# Fitting an antibody to the helical face of a Pcc1-like subunit

A lone tryptophan sits amid the helical face of our target, the KEOPS complex Pcc1-like subunit from the TACK group. To one side lies a patch of leucines and isoleucines, and to the other a stretch where polar side chains mix with hydrophobic ones.

The target sequence: MGDLKSKCSATIKLEFSSSRYAKIFFDALKPETESPATPRSNVRISQIDSLLILSFEASDTTALRASLNSYLSWLHLLNDIQSLLDASNQKNTAIKD

The starting antibody Fv: VH: EVQLVQSGAEVKKPGASVKVSCKASGYTFGLNLIHWVRQAPGQGLEWIGYILLYLLVATYARKFQGRVTMTADTSTSTVYMELSSLRSEDTAVYYCARNGPRIPFSMDYWGQGTLVTVSS VL: DVQVTQSPSSLSASVGDRVTITCRSSQSVTFFFGFDRLSWYLHKPGKAPQLLIYEASNLASGVPDRFSGSGSGTDFTLTISSLQPEDFATYYCQQTRFLPLTFGQGTKVEIK

Computed backbone of the complex, before any changes:
Amino acid sequence: MGDLKSKCSATIKLEFSSSRYAKIFFDALKPETESPATPRSNVRISQIDSLLILSFEASDTTALRASLNSYLSWLHLLNDIQSLLDASNQKNTAIKD
Amino acid sequence: EVQLVQSGAEVKKPGASVKVSCKASGYTFGLNLIHWVRQAPGQGLEWIGYILLYLLVATYARKFQGRVTMTADTSTSTVYMELSSLRSEDTAVYYCARNGPRIPFSMDYWGQGTLVTVSS
Amino acid sequence: DVQVTQSPSSLSASVGDRVTITCRSSQSVTFFFGFDRLSWYLHKPGKAPQLLIYEASNLASGVPDRFSGSGSGTDFTLTISSLQPEDFATYYCQQTRFLPLTFGQGTKVEIK
Repeated sequence: MGDLKSKCSATIKLEFSSSRYAKIFFDALKPETESPATPRSNVRISQIDSLLILSFEASDTTALRASLNSYLSWLHLLNDIQSLLDASNQKNTAIKD
Repeated sequence: EVQLVQSGAEVKKPGASVKVSCKASGYTFGLNLIHWVRQAPGQGLEWIGYILLYLLVATYARKFQGRVTMTADTSTSTVYMELSSLRSEDTAVYYCARNGPRIPFSMDYWGQGTLVTVSS
Repeated sequence: DVQVTQSPSSLSASVGDRVTITCRSSQSVTFFFGFDRLSWYLHKPGKAPQLLIYEASNLASGVPDRFSGSGSGTDFTLTISSLQPEDFATYYCQQTRFLPLTFGQGTKVEIK
């Protein structure tokens, strides 16, 4: 009875432009997964090359929604940061011509 | 208790730069953003950008690209916004604001504001 | 950029009145799973802005329940069920779905 009895789950997969960006975002999010906001949910994060995977399990839909909302809000922000860094790199490359 | 205390009012001439500080007390590590927002006289609120404290990476509104720089000194829990090539239109009250951990773009704690006056 | 337009620009009201302010974005601010990325703030001269509502309808900590938010997609409403003396201020909506973050032009609520 120590394990979460999951009644709902979700998986988020996010492809980054490079494995370096995926690693940066993995490291930013990993500590949050190790301190869950509620005992009724569990979030696991993994990285494969440029792919970031978050696996959500919860005992009820309210707990699942809360976990998803928190992490999707941060993933949205981190994705926007990645887009800005990519745009800056493109400009720097053009200048060097 | 989270508090954001900003540096005092500044008077600058056109073409100069200004650096406004925002000191956080009750600061916690992790995913935190400090946003900067300004309000010119008789105008509404205008978002300038944010800095993500975990990565020390900043994002700026296009209008301010090339003129604004946001930095942080984690040893003093202080965030800075520097605006260069000042114009009279930059006269405004500048606010720093922090998001809560679950609402990254909804700014739940605000500094008291810093009046920056740009006059010839 | 996503434009956010408030209506009305100003209004006059008495204590006890029901006040309604609308906010329209130039494109949908609905996020994954139906979360609407729209916030409301109260701002008084000489004071810092105060968050009232986040994600269209969630009351921020410490905000009285006379404030409520509704709407989805592109159209949102802030309602004050019974206006109090401390509620005379300028109100801003803000879309938080897209960068740059953008505020409405503001709605000034004045004493009649």

Numbering is sequential along each chain. Structures and outcomes alike are computed predictions, and no experiment supports them. Each step is made on the current lead, initially the starting design, and judged against it.

## Heavy-chain Asn32Phe + Leu33Phe

In CDR-H1, Asn32 has no steady partner, while Leu33 rests against target Trp74 and Leu77. With phenylalanine at both positions, the design ranks far lower.

No reliable pose emerges, so there are no new contacts to read. Two adjacent rings may overcrowd the loop, but either swap could be responsible.

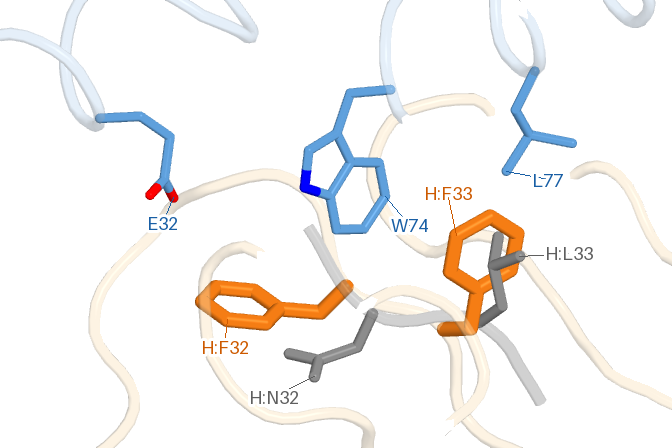
Heavy-chain Asn32Phe + Leu33Phe, with old side chains gray, new ones orange, and target Glu32, Trp74 and Leu77 blue. The close-ups each come from a single predicted structure, whose polar contacts are dashed; the text goes by what most predictions agree on, which may be fewer bonds.

## Heavy-chain Leu52Phe

Leu52, in CDR-H2, leans on target Ile81. The modelled interface improves with phenylalanine, and this becomes the current lead.

The ring keeps Ile81 and also reaches target Leu78, probably covering the hydrophobic patch more fully. Farther off, light-chain Phe33 gains a backbone hydrogen bond to target Arg65.

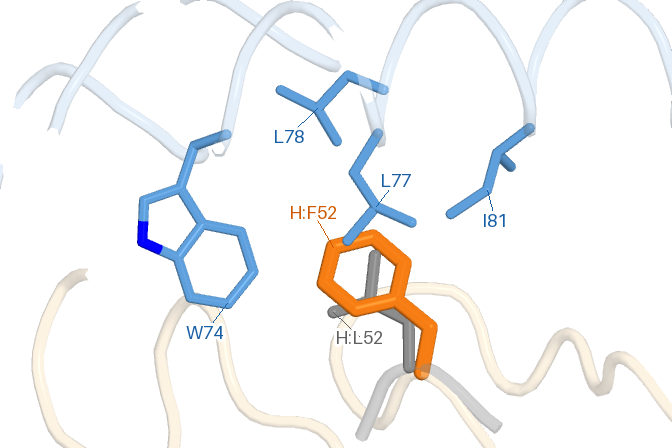
Heavy-chain Leu52Phe beside target Trp74, Leu77, Leu78 and Ile81.

## Heavy-chain Tyr54Leu + light-chain Phe31Tyr

Tyr54 in CDR-H2 touches target Ile24 and Ala28, and Phe31 in CDR-L1 lies against target Leu72, Ser73 and His76. The two swaps bring a predicted gain, and both are kept.

Leu54 adds target Phe25 to the old contacts, while Tyr31 concentrates on His76, both packing and hydrogen bonding there. Leucine plausibly suits its nonpolar neighbours and a hydroxyl suits histidine, but their contributions cannot be separated.

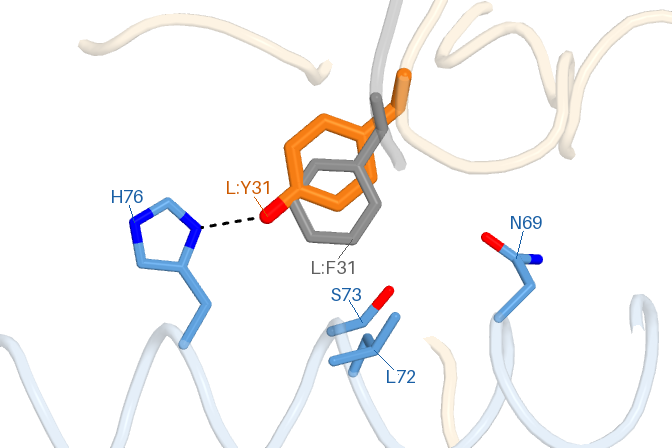
Light-chain Phe31Tyr with target Asn69, Leu72, Ser73 and His76.

## Heavy-chain Ile103Ser + light-chain Gly34Leu

Ile103 in CDR-H3 only grazes target Trp74, as Gly34 in CDR-L1 does target Arg65. Swapping both leaves the ranking essentially unchanged, and the current lead stands.

Ser103 remains peripheral, and Leu34 makes a backbone hydrogen bond to Arg65. Elsewhere some packing is added, but heavy-chain Arg102 loses its salt bridge to target Glu32, so the changes may cancel.

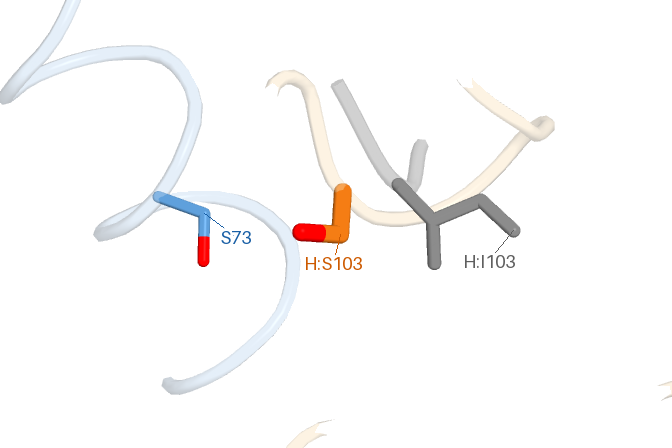
Heavy-chain Ile103Ser near target Ser73.

## Heavy-chain Gly30Pro + light-chain Gly34Leu

Gly30 in CDR-H1 has no consistent contact, and light-chain Gly34 brushes target Arg65. With proline and leucine in their places, the modelled interaction gets weaker, and the pair is dropped.

Pro30 meets target Ala28, but Leu34 merely skims target Leu72. The pose shifts, and CDR-H2 loses contacts with target Ala28, Leu77 and Ile81. That rearrangement may be the cost, though it cannot be pinned on either swap.

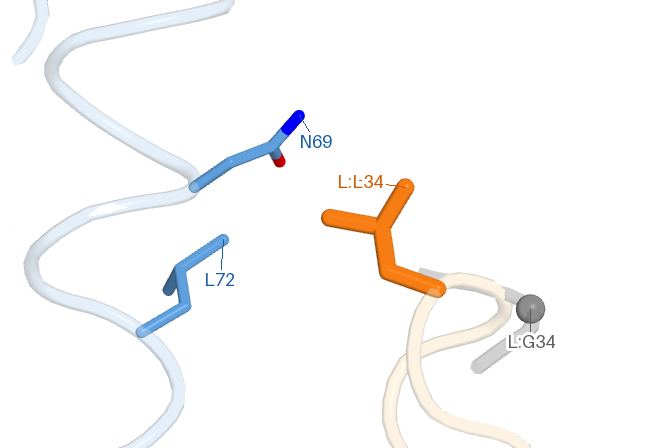
Light-chain Gly34Leu near target Asn69 and Leu72, with the old binder overlaid on the new pose.

## Heavy-chain Phe29Ser + Gly30Pro

Neither Phe29 nor Gly30 in CDR-H1 holds a steady contact with the target. Replacing them is expected to enhance affinity, and both swaps join the current lead.

Pro30 again settles on target Ala28, and Ser29 just reaches target Glu32. Heavy-chain Leu55 and Pro104 also pick up target Leu85 and Leu77, respectively. Proline may stiffen the loop usefully, but given the previous step, any benefit seems to depend on the accompanying swap.

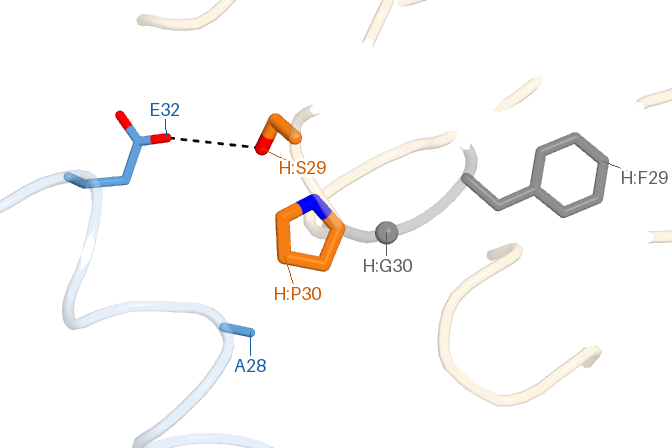
Heavy-chain Phe29Ser + Gly30Pro with target Ala28 and Glu32.

## Light-chain Phe33Gln

Phe33 in CDR-L1 spans target Arg65, Leu68, Asn69 and Leu72. Glutamine gives a predicted loss and is set aside.

Of those contacts, only Arg65 survives. A flexible, polar amide is probably a poor substitute for a ring lying across two leucines.

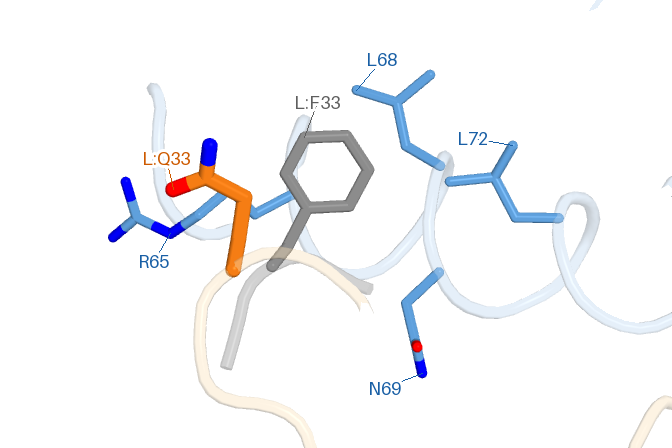
Light-chain Phe33Gln beside target Arg65, Leu68, Asn69 and Leu72.

## Heavy-chain Pro104Trp + Phe105Ile

In CDR-H3, Pro104 nestles against target Ser73, Trp74 and Leu77, while Phe105 grazes Leu77. The double swap ranks lower than the current lead.

Trp104 keeps Ser73 and Trp74 but misses Leu77, and Ile105 finds no steady partner. Heavy-chain Asn99 also leaves Trp74, suggesting that the original pair helps shape the loop.

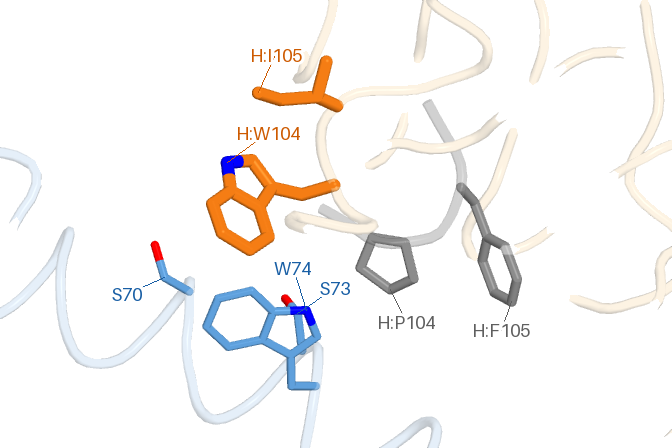
Heavy-chain Pro104Trp + Phe105Ile near target Ser70, Ser73 and Trp74, with the old binder overlaid on the new pose.

## Light-chain Arg37Tyr + Glu55Arg

Arg37 in CDR-L1 hydrogen bonds to target Asn69 and Ser73, and Glu55 in CDR-L2 also bonds to Asn69. When both are swapped, the modelled interface deteriorates sharply.

Tyr37 still bonds to both partners, but Arg55 scarcely reaches Asn69. Losing the glutamate's acceptor oxygens and rearranging the local charges could both contribute. Neither swap is kept.

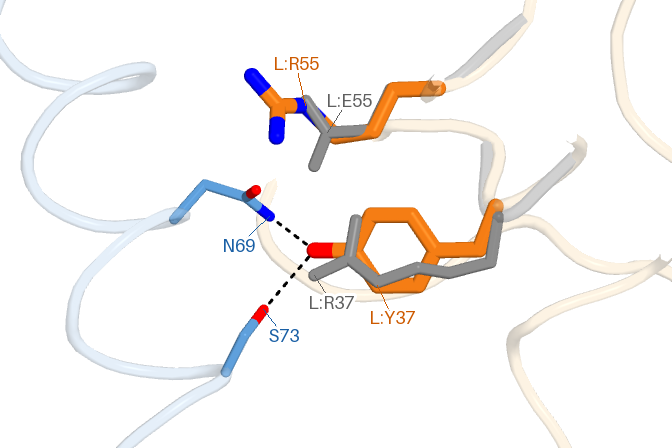
Light-chain Arg37Tyr + Glu55Arg with target Asn69 and Ser73.

## Light-chain Tyr31Leu + Phe32Ser

In CDR-L1, Tyr31 bonds to target His76, and Phe32 covers target Leu72, Ser73 and His76. Removing both rings brings a large predicted loss, so the current lead stays.

Neither replacement maintains a contact. The smaller side chains probably fall short of the helix, giving up both the packing and the hydrogen bond.

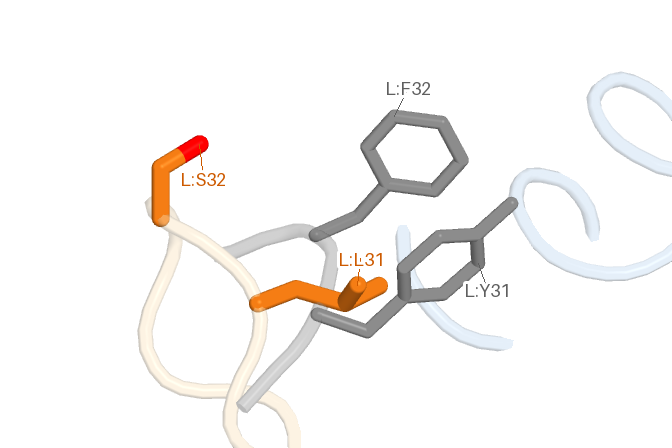
Light-chain Tyr31Leu + Phe32Ser, with the old binder overlaid on the new pose.

## Heavy-chain Pro104Tyr + light-chain Phe35Asp

Pro104 sits on target Ser73, Trp74 and Leu77, and Phe35 in CDR-L1 lies along target Arg65, Ala66 and Asn69. The modelled interaction gets much weaker with these swaps, and both are discarded.

Tyr104 lets go of Trp74, and Asp35 only brushes Asn69 and Ser73. Aspartate offers little packing surface and is costly to bury, which may compound the loss of the compact proline.

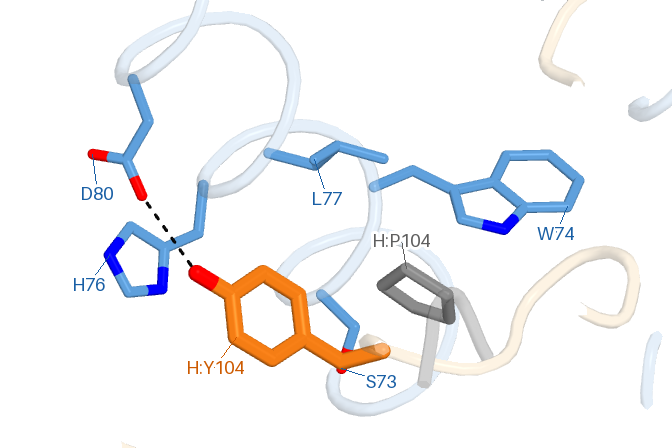
Heavy-chain Pro104Tyr among target Ser73, Trp74, His76, Leu77 and Asp80.

## Heavy-chain Pro101Tyr + light-chain Arg37Tyr

Pro101 in CDR-H3 lightly touches target Glu32 and Trp74, while light-chain Arg37 bridges target Asn69 and Ser73. With two tyrosines, the design ranks lower and is not carried forward.

Tyr101 grazes only Glu32. Tyr37 again preserves the hydrogen bonds, though light-chain Tyr31 loses its bond to target His76. The contacts do not reveal which swap is at fault.

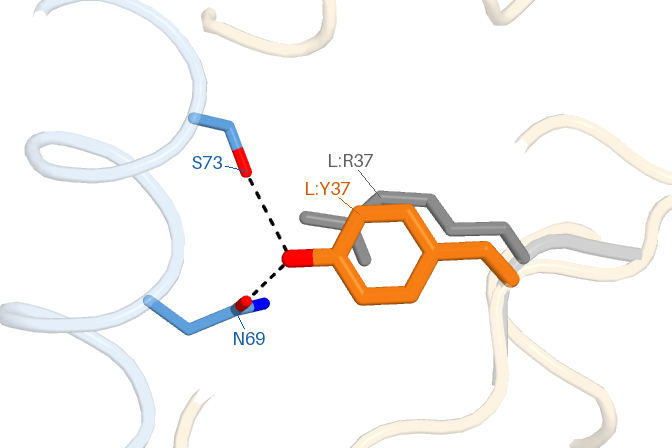
Light-chain Arg37Tyr beside target Asn69 and Ser73.

## Light-chain Arg37Trp

Here Arg37, bonded to target Asn69 and Ser73, changes alone. Tryptophan is expected to reduce affinity, so arginine stays.

Trp37 bonds to Asn69 but only leans on Ser73. Since the tyrosine designs keep both bonds and also rank lower, arginine's charge or flexibility may matter too, though each of those carries a second swap.

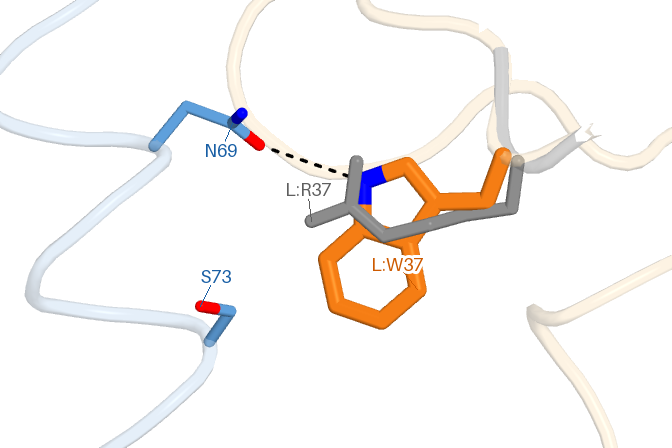
Light-chain Arg37Trp with target Asn69 and Ser73.

## Heavy-chain Phe52Trp

Phe52 in CDR-H2 rests on target Leu78 and Ile81. With the larger ring, the design ranks far below the current lead.

Trp52 actually touches more, adding target Phe25 and Leu77. However, heavy-chain Val57, Asn99 and Arg102 lose their holds on target Leu85, Trp74 and Ser70, respectively. The likely reading is a size optimum: leucine underfills the space, phenylalanine fits, and tryptophan disturbs the surrounding loops.

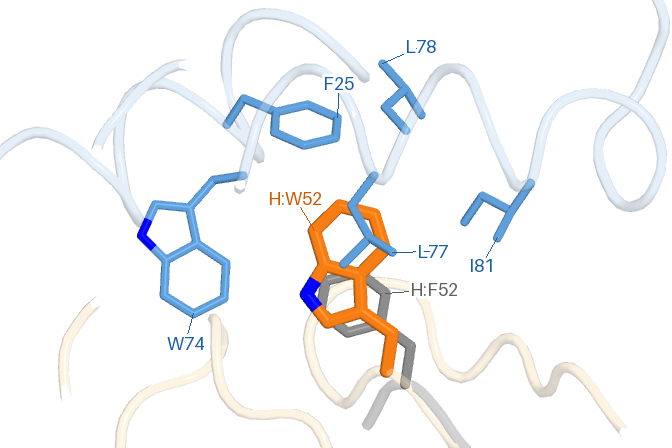
Heavy-chain Phe52Trp among target Phe25, Trp74, Leu77, Leu78 and Ile81.

## Light-chain Phe35Leu

Phe35 in CDR-L1 covers target Arg65, Ala66 and Asn69. The modelled interface deteriorates with leucine, and the swap is dropped.

Leu35 retains only Asn69. Hydrophobicity alone seems insufficient here, and the broad ring probably spans the helical turn better.

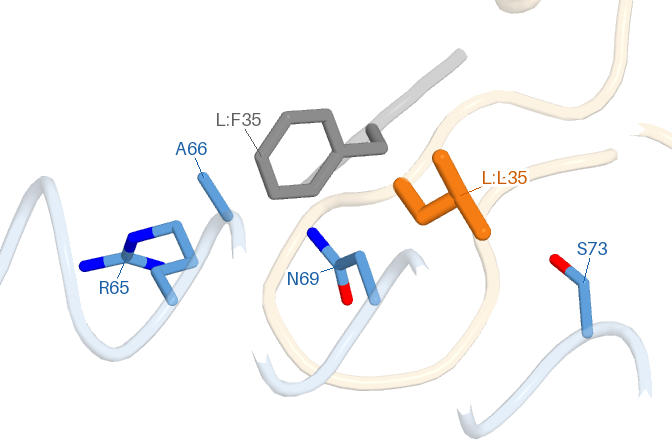
Light-chain Phe35Leu near target Arg65, Ala66, Asn69 and Ser73.

## The resulting design and what the predictions favor

The best design carries heavy-chain Phe29Ser + Gly30Pro + Leu52Phe + Tyr54Leu and light-chain Phe31Tyr. It ranks far higher than the start, and its interface is predicted with confidence.

Its sequence: VH: EVQLVQSGAEVKKPGASVKVSCKASGYTSPLNLIHWVRQAPGQGLEWIGYIFLLLLVATYARKFQGRVTMTADTSTSTVYMELSSLRSEDTAVYYCARNGPRIPFSMDYWGQGTLVTVSS VL: DVQVTQSPSSLSASVGDRVTITCRSSQSVTYFFGFDRLSWYLHKPGKAPQLLIYEASNLASGVPDRFSGSGSGTDFTLTISSLQPEDFATYYCQQTRFLPLTFGQGTKVEIK

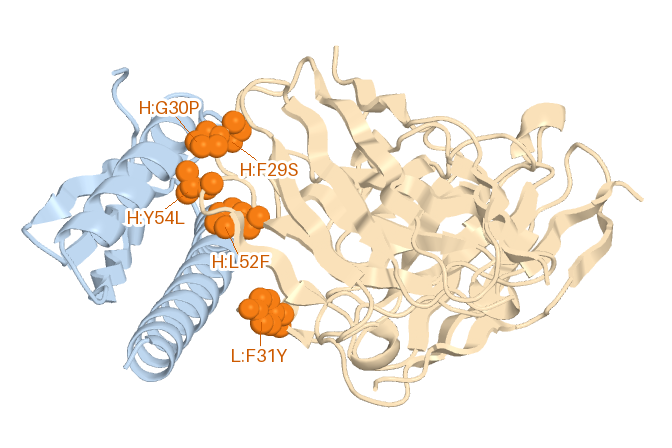
The whole final complex, with the target pale blue, the binder pale orange, and side chains that differ from the start as orange spheres.

On the heavy-chain side, the predictions favor closely fitted hydrophobic residues. Phe52 covers target Leu78 and Ile81, while Leu54, Leu55 and Val57 share target Ile24, Phe25, Ile81 and Leu85. Pro30 meets target Ala28, and Leu31, Leu33, Asn99 and Pro104 gather around target Trp74 and Leu77.

On the light-chain side, they favor aromatic rings at 31, 32, 33 and 35, laid along the target helix from Arg65 to His76, with tyrosine at 31 bonding to that histidine. Light-chain Arg37 and Glu55 supply polar partners for target Asn69, and the arginine also holds target Ser73.

The predictions argue against trading those rings for smaller side chains, and against tryptophan at heavy-chain 52 or light-chain 37. On the evidence of paired swaps only, they also disfavor bulky rings at heavy-chain 32, 33, 101 and 104, and a charge reversal at light-chain 55. Extra contact at one position appears to help only when the neighbouring loops stay seated.